# Fitting a minibinder to a NifU N-terminal domain

How can a small helical protein cover exposed hydrocarbon while also satisfying the charges and backbone groups around it? That was the problem posed by this site on the NIF system FeS cluster assembly NifU N-terminal domain-containing protein from Candidatus Pelagibacteraceae.

Target sequence: MIDKEIIKIASNTENHGALDNHTHFSKLKNSICGDDMKIYLIVENNKITNFKYECESCIYCQASVSLLSRKAKNILIEKVKNFAQQANSYFDKNTNSFDKEWKEFDKIMTKNNISRKECLLLPINTMLDALSKKSL

Starting minibinder, 74 residues: QISKSMRAVMAAFKLMQNLIKEAKEASGGEKLSDEEYDEVEIILETVKEQVDGDPEAKKIVEEALKFIEKLRNN

All structures and outcomes here were computed, so each verdict reflects a predicted complex rather than a bench measurement. Each candidate was made from, and compared with, the incumbent, the best design up to that point. Mutations always refer to the binder.

## 1. Lys31 to Glu

Loop residue Lys31 had no stable contact with the target. Reversing its charge left the ranking essentially unchanged, and the incumbent stayed. Glu31 found no partner either, which probably explains the indifference.

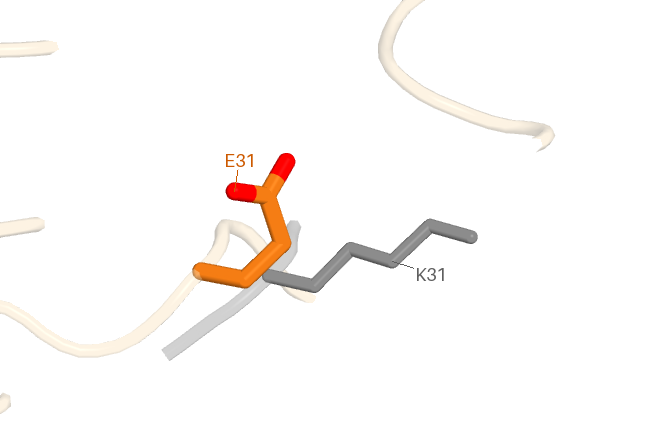
Lys31 to Glu, with the old side chain gray and the new orange; target residues, otherwise blue, are too distant to appear. The close-ups each come from a single predicted structure, whose polar contacts are dashed; the text follows the consensus of the predictions, so the two can differ.

## 2. Ile43 to Ala

Ile43, in helix 2, rested against target Ile7. The alanine candidate ranked worse. It could not be placed reliably on the target, but lost hydrophobic packing is a plausible cause.

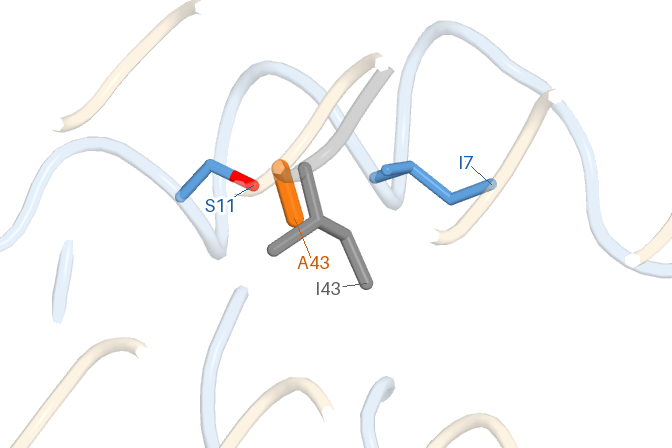
Ile43 to Ala, with target Ile7 and Ser11.

## 3. Asn18 to Arg

In helix 1, Asn18 hydrogen-bonded to the backbone of target Ser57. With arginine, the design was predicted to bind more tightly and became the incumbent. Arg18 lay against target Ser57 and Cys58 and formed a salt bridge with target Asp35, suggesting that its reach and positive charge suited this acidic patch.

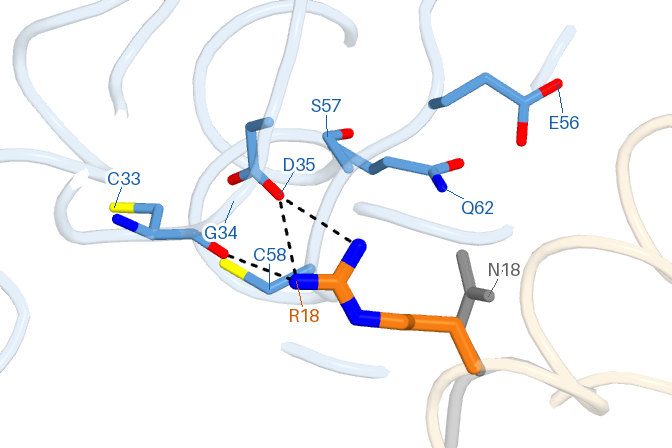
Asn18 to Arg, with target Asp35, Ser57 and Cys58.

## 4. Gln1 to Asn, Glu35 to Asp, Glu39 to Ala, Ile43 to Thr

Terminal Gln1 had no lasting contact. In helix 2, Glu35 touched target Met1, Glu39 packed against target Ile2 and Ile7 and hydrogen-bonded to the former's backbone, and Ile43 met target Ile7. The combination underperformed in silico.

Binder Asp35 only grazed target Ile2, while Ala39 kept the packing without the hydrogen bond. Thr43 hydrogen-bonded to target Ser11, and binder Asp38 paired with target Lys4. These gains apparently did not offset the losses, though no single mutation can be blamed.

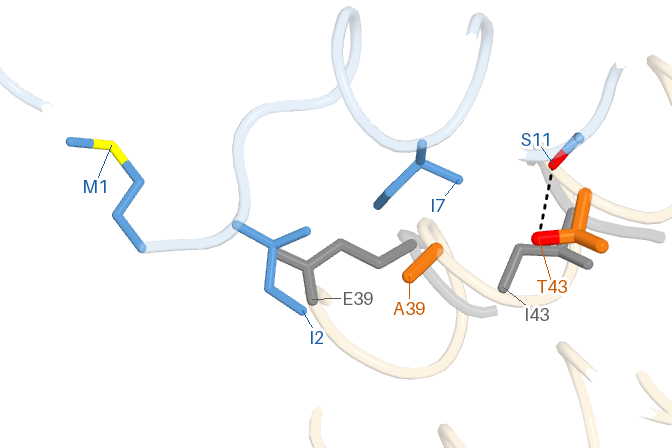
Glu39 to Ala and Ile43 to Thr, with target Met1, Ile2, Ile7 and Ser11.

## 5. Lys66 to Arg

Lys66, in helix 3, lay outside the interface. The candidate ranked about level with the incumbent and was not kept. Arg66 preserved the charge and likewise left the target alone.

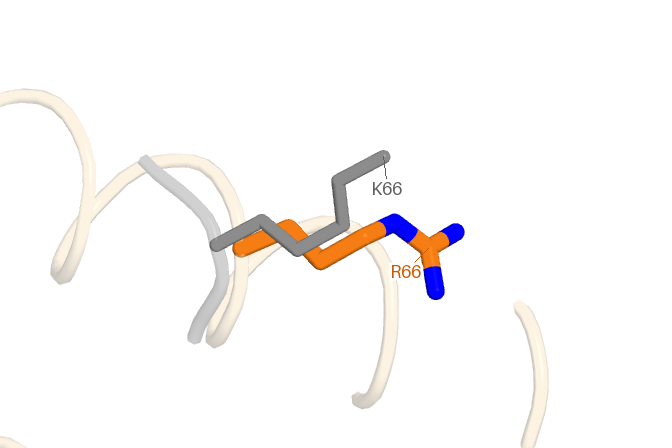
Lys66 to Arg, with no target residue near enough to draw.

## 6. Arg18 to Met

Arg18 paired with target Asp35 and leaned on target Ser57 and Cys58. The methionine version was predicted to bind much more weakly. No dependable pose emerged; methionine is long and flexible, but presumably could not replace the polar interactions.

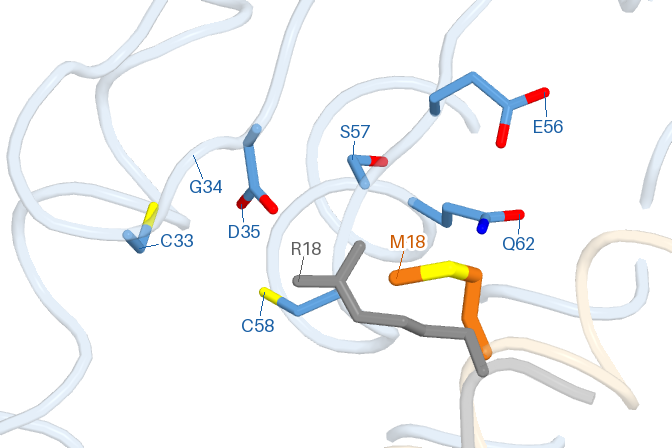
Arg18 to Met, with target Asp35, Ser57 and Cys58.

## 7. Lys14 to Tyr

Lys14, in helix 1, formed a salt bridge with target Glu56. Tyrosine ranked far worse. The binding geometry was uncertain, so the lost charge, the bulky ring or both could be responsible.

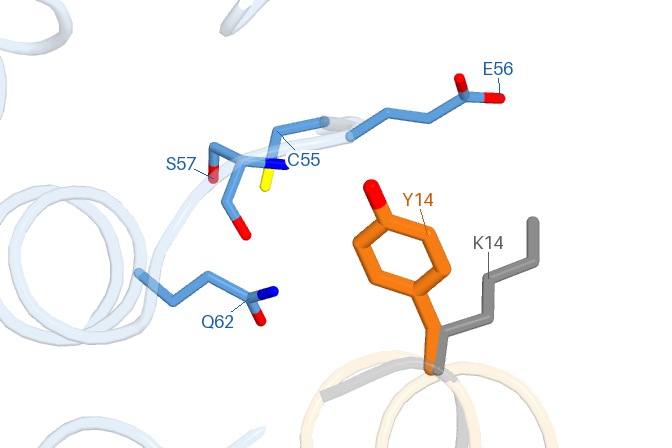
Lys14 to Tyr, with target Cys55, Glu56, Ser57 and Gln62.

## 8. Arg18 to Leu

Leucine replaced the arginine that spanned target Asp35, Ser57 and Cys58. This candidate underperformed badly in silico. Leu18 retained only the contact with target Cys58. Together with the methionine result, this suggested that hydrocarbon alone was a poor match here.

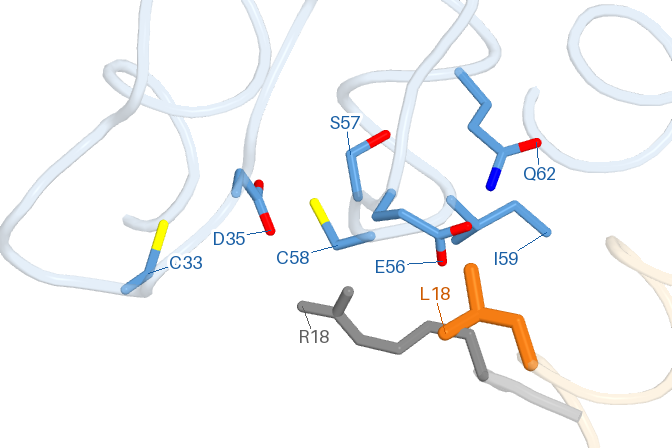
Arg18 to Leu, with target Asp35, Ser57, Cys58 and Ile59.

## 9. Lys14 to Val

Valine took the place of the lysine paired with target Glu56. Predicted binding was weaker. Val14 made no persistent contact, and since small and large neutral replacements both fell behind, the salt bridge probably mattered.

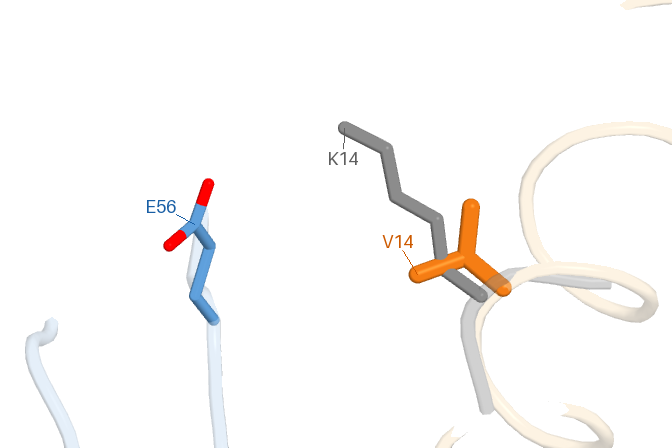
Lys14 to Val, with target Glu56.

## 10. Arg18 to Glu, Glu22 to Gln, Glu35 to Gln, Glu39 to Arg

On helix 1, Arg18 bridged to target Asp35 and Glu22 brushed target Cys58. On helix 2, Glu35 met target Met1, and Glu39 met target Ile2 and Ile7. The set ranked far worse and gave no trustworthy pose. Repulsion between Glu18 and target Asp35 is plausible, but was not isolated from the other changes.

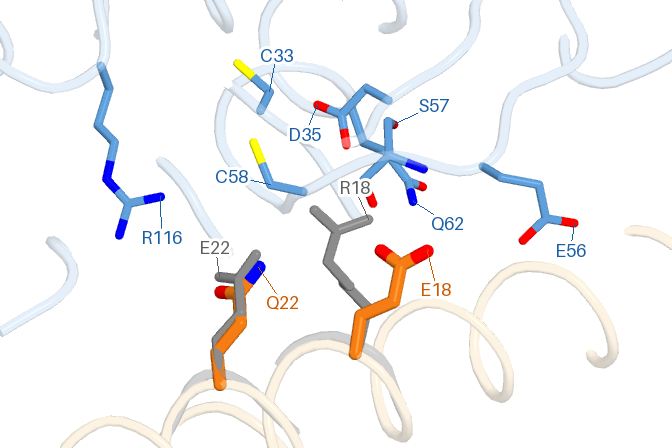
Arg18 to Glu and Glu22 to Gln, overlaid on the earlier design's pose, with target Asp35, Ser57, Cys58 and Arg116.

## 11. Glu39 to Met

Glu39 lay against target Ile2 and Ile7, hydrogen-bonding to the former's backbone. By the calculation, methionine was expected to hurt. Met39 packed against target Ile2, Lys4 and Ile7, binder Leu19 reached target Ile59, and binder Asp38 paired with target Lys4. The hydrogen bond disappeared, but with so much gained, the contacts do not clearly explain the result.

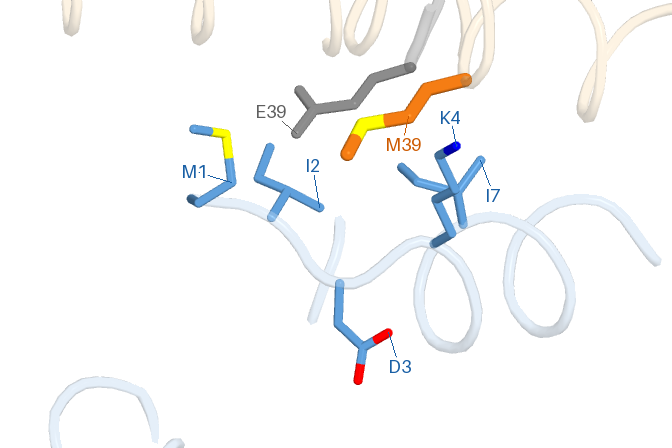
Glu39 to Met, with target Ile2, Lys4 and Ile7.

## 12. Leu15 to Phe

Leu15, in helix 1, nestled among target Ala10, Ile59 and Gln62. With phenylalanine, modelled binding was far weaker. The complex could not be predicted with confidence; the rigid ring may have been too large for the space.

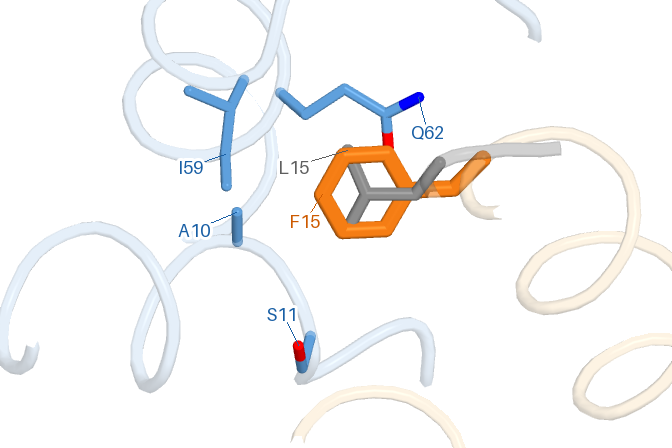
Leu15 to Phe, with target Ala10, Ser11, Ile59 and Gln62.

## 13. Ile42 to Gln

From helix 2, Ile42 contacted target Lys4, Ile7 and Lys8. Glutamine ranked much worse. Its placement was unresolved, but a polar amide would probably suit the isoleucine and the lysines' hydrocarbon stems poorly.

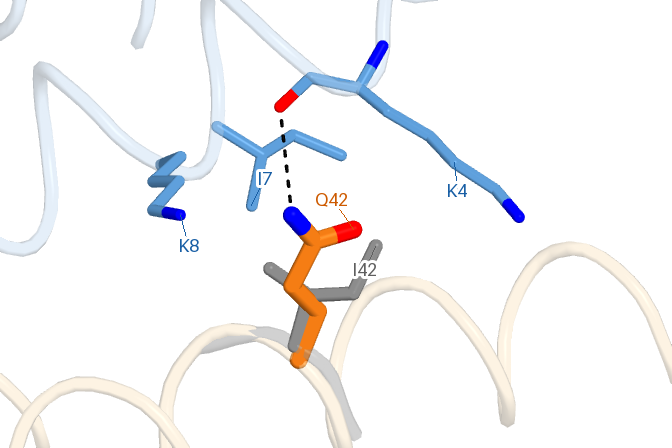
Ile42 to Gln, with target Lys4, Ile7 and Lys8.

## 14. Ala8 to His, Glu22 to Met, Glu35 to Met, Ile43 to Val

In helix 1, Ala8 and Glu22 lightly touched target Thr13 and Cys58, respectively. Glu35 rested on target Met1, and Ile43 on target Ile7. Together, the mutations underperformed heavily in silico. Without a reliable pose, the cause remained open, and crowding by His8 is only one possibility.

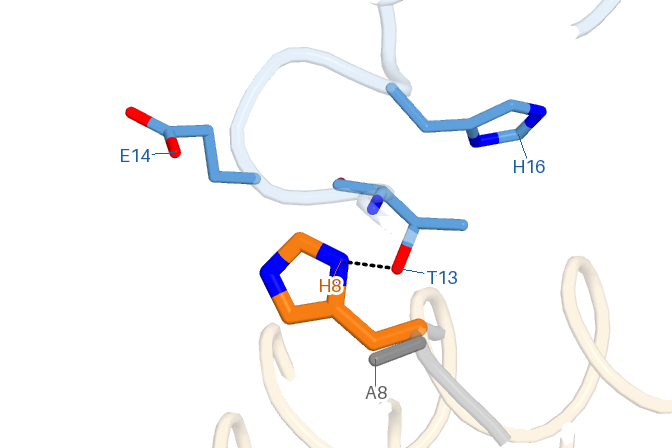
Ala8 to His, with target Thr13, Glu14 and His16.

## 15. Ala11 to Ser

Ala11, in helix 1, sat against target Thr13 and His16. The serine candidate was predicted to bind more weakly. Ser11 kept the threonine contact but lost the histidine, suggesting that a plain methyl group fitted better than one bearing a hydroxyl.

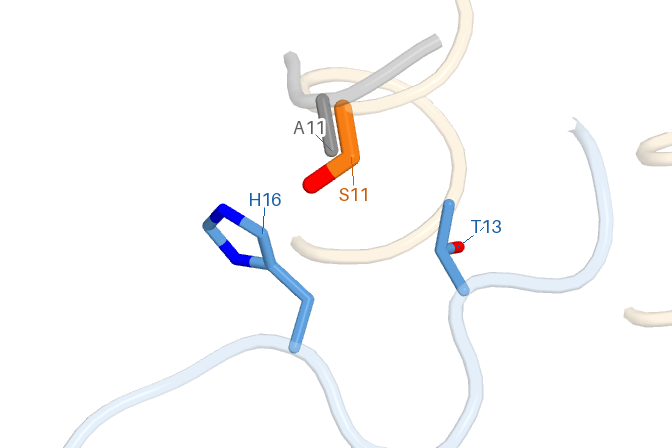
Ala11 to Ser, with target Thr13 and His16.

## 16. Val47 to Ile

Val47, in helix 2, had no consistent contact with the target. Isoleucine ranked far better, and this candidate became the incumbent. Ile47 just reached target Ser11 and Thr13, while binder Gln50 gained packing against target Asn12. The extra carbon may have improved how the helix was seated, although such light contacts hardly explain so large a gain.

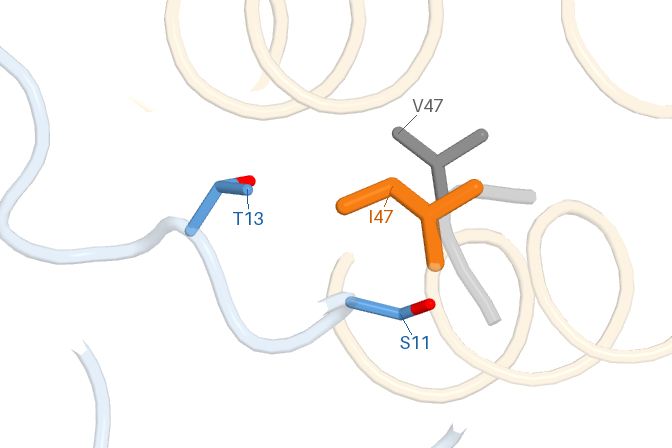
Val47 to Ile, with target Ser11 and Thr13.

## 17. Asp34 to Glu, Glu39 to Ala, Gln50 to Ile, Lys66 to Arg

Asp34 in helix 2 and Lys66 in helix 3 had no regular target partners. Glu39 touched target Ile2 and Ile7, and Gln50, also in helix 2, touched target Asn12; they hydrogen-bonded to the target backbone at Ile2 and Thr13, respectively. The candidate outperformed the incumbent in silico and replaced it.

Both hydrogen bonds were lost. Ala39 only skimmed target Ile7, Ile50 packed against target Asn12, and Glu34 and Arg66 stayed unengaged. Binder Asp38 gained a salt bridge with target Lys4, and Ile43 reached target Ser11. However, Leu15 lost target Gln62, and binder Lys4 approached the like-charged target Lys52. These mixed changes offer no clear explanation, and no mutation can take sole credit.

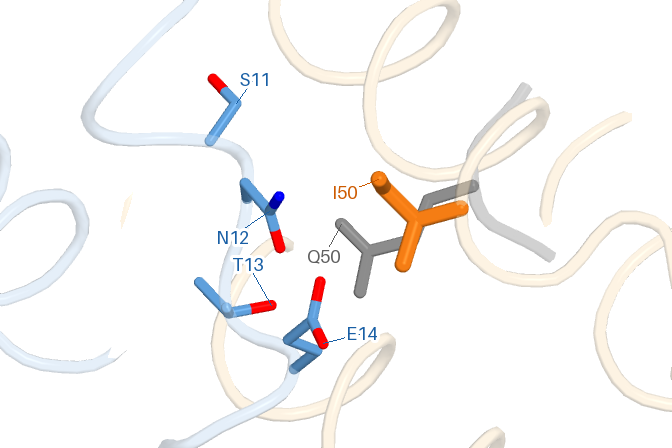
Gln50 to Ile, with target Ser11, Asn12, Thr13 and Glu14.

## The resulting design and what the target favored

Candidate 17 was the best overall, ranking far better than the start, with a confidently predicted interface. It carried Asn18 to Arg, Asp34 to Glu, Glu39 to Ala, Val47 to Ile, Gln50 to Ile and Lys66 to Arg.

Final sequence: QISKSMRAVMAAFKLMQRLIKEAKEASGGEKLSEEEYDAVEIILETIKEIVDGDPEAKKIVEEALRFIEKLRNN

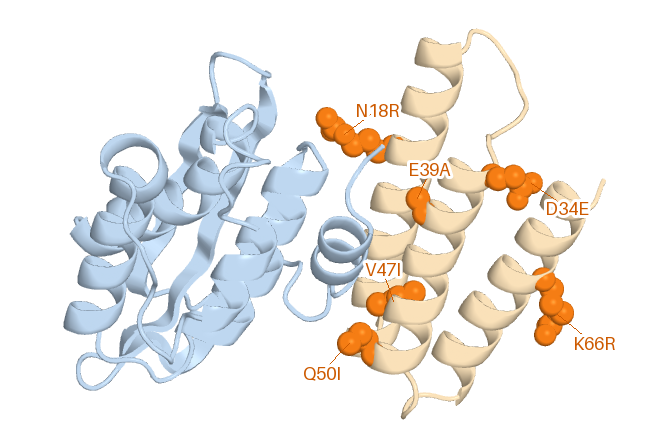
The final complex, with the target pale blue, the binder pale orange and side chains that differ from the start as orange spheres.

On binder helix 1, the predictions favored long, positive side chains: Lys14 opposite target Glu56, and Arg18 beside target Ser57. In the final model, Arg18 hydrogen-bonded to that serine's backbone instead of bridging to target Asp35, so its value may lie in hydrogen bonding as well as charge. Nearby, a small nonpolar Ala11 and an aliphatic Leu15 were preferred.

On binder helix 2, the predictions favored isoleucines at 42, 43 and 47, along the target stretch from Lys4 to Thr13. Binder Glu35, Asp38, Thr46, Ile50 and the Ala8 backbone also made contacts, but their contributions were not isolated. The hydrogen bonds from binder positions 39 and 50 were dispensable in at least one combination.

The models argued against neutral hydrophobic replacements at binder positions 14 and 18, an aromatic ring at 15, polar groups at 11 and 42, methionine at 39, and trimming 43 to alanine.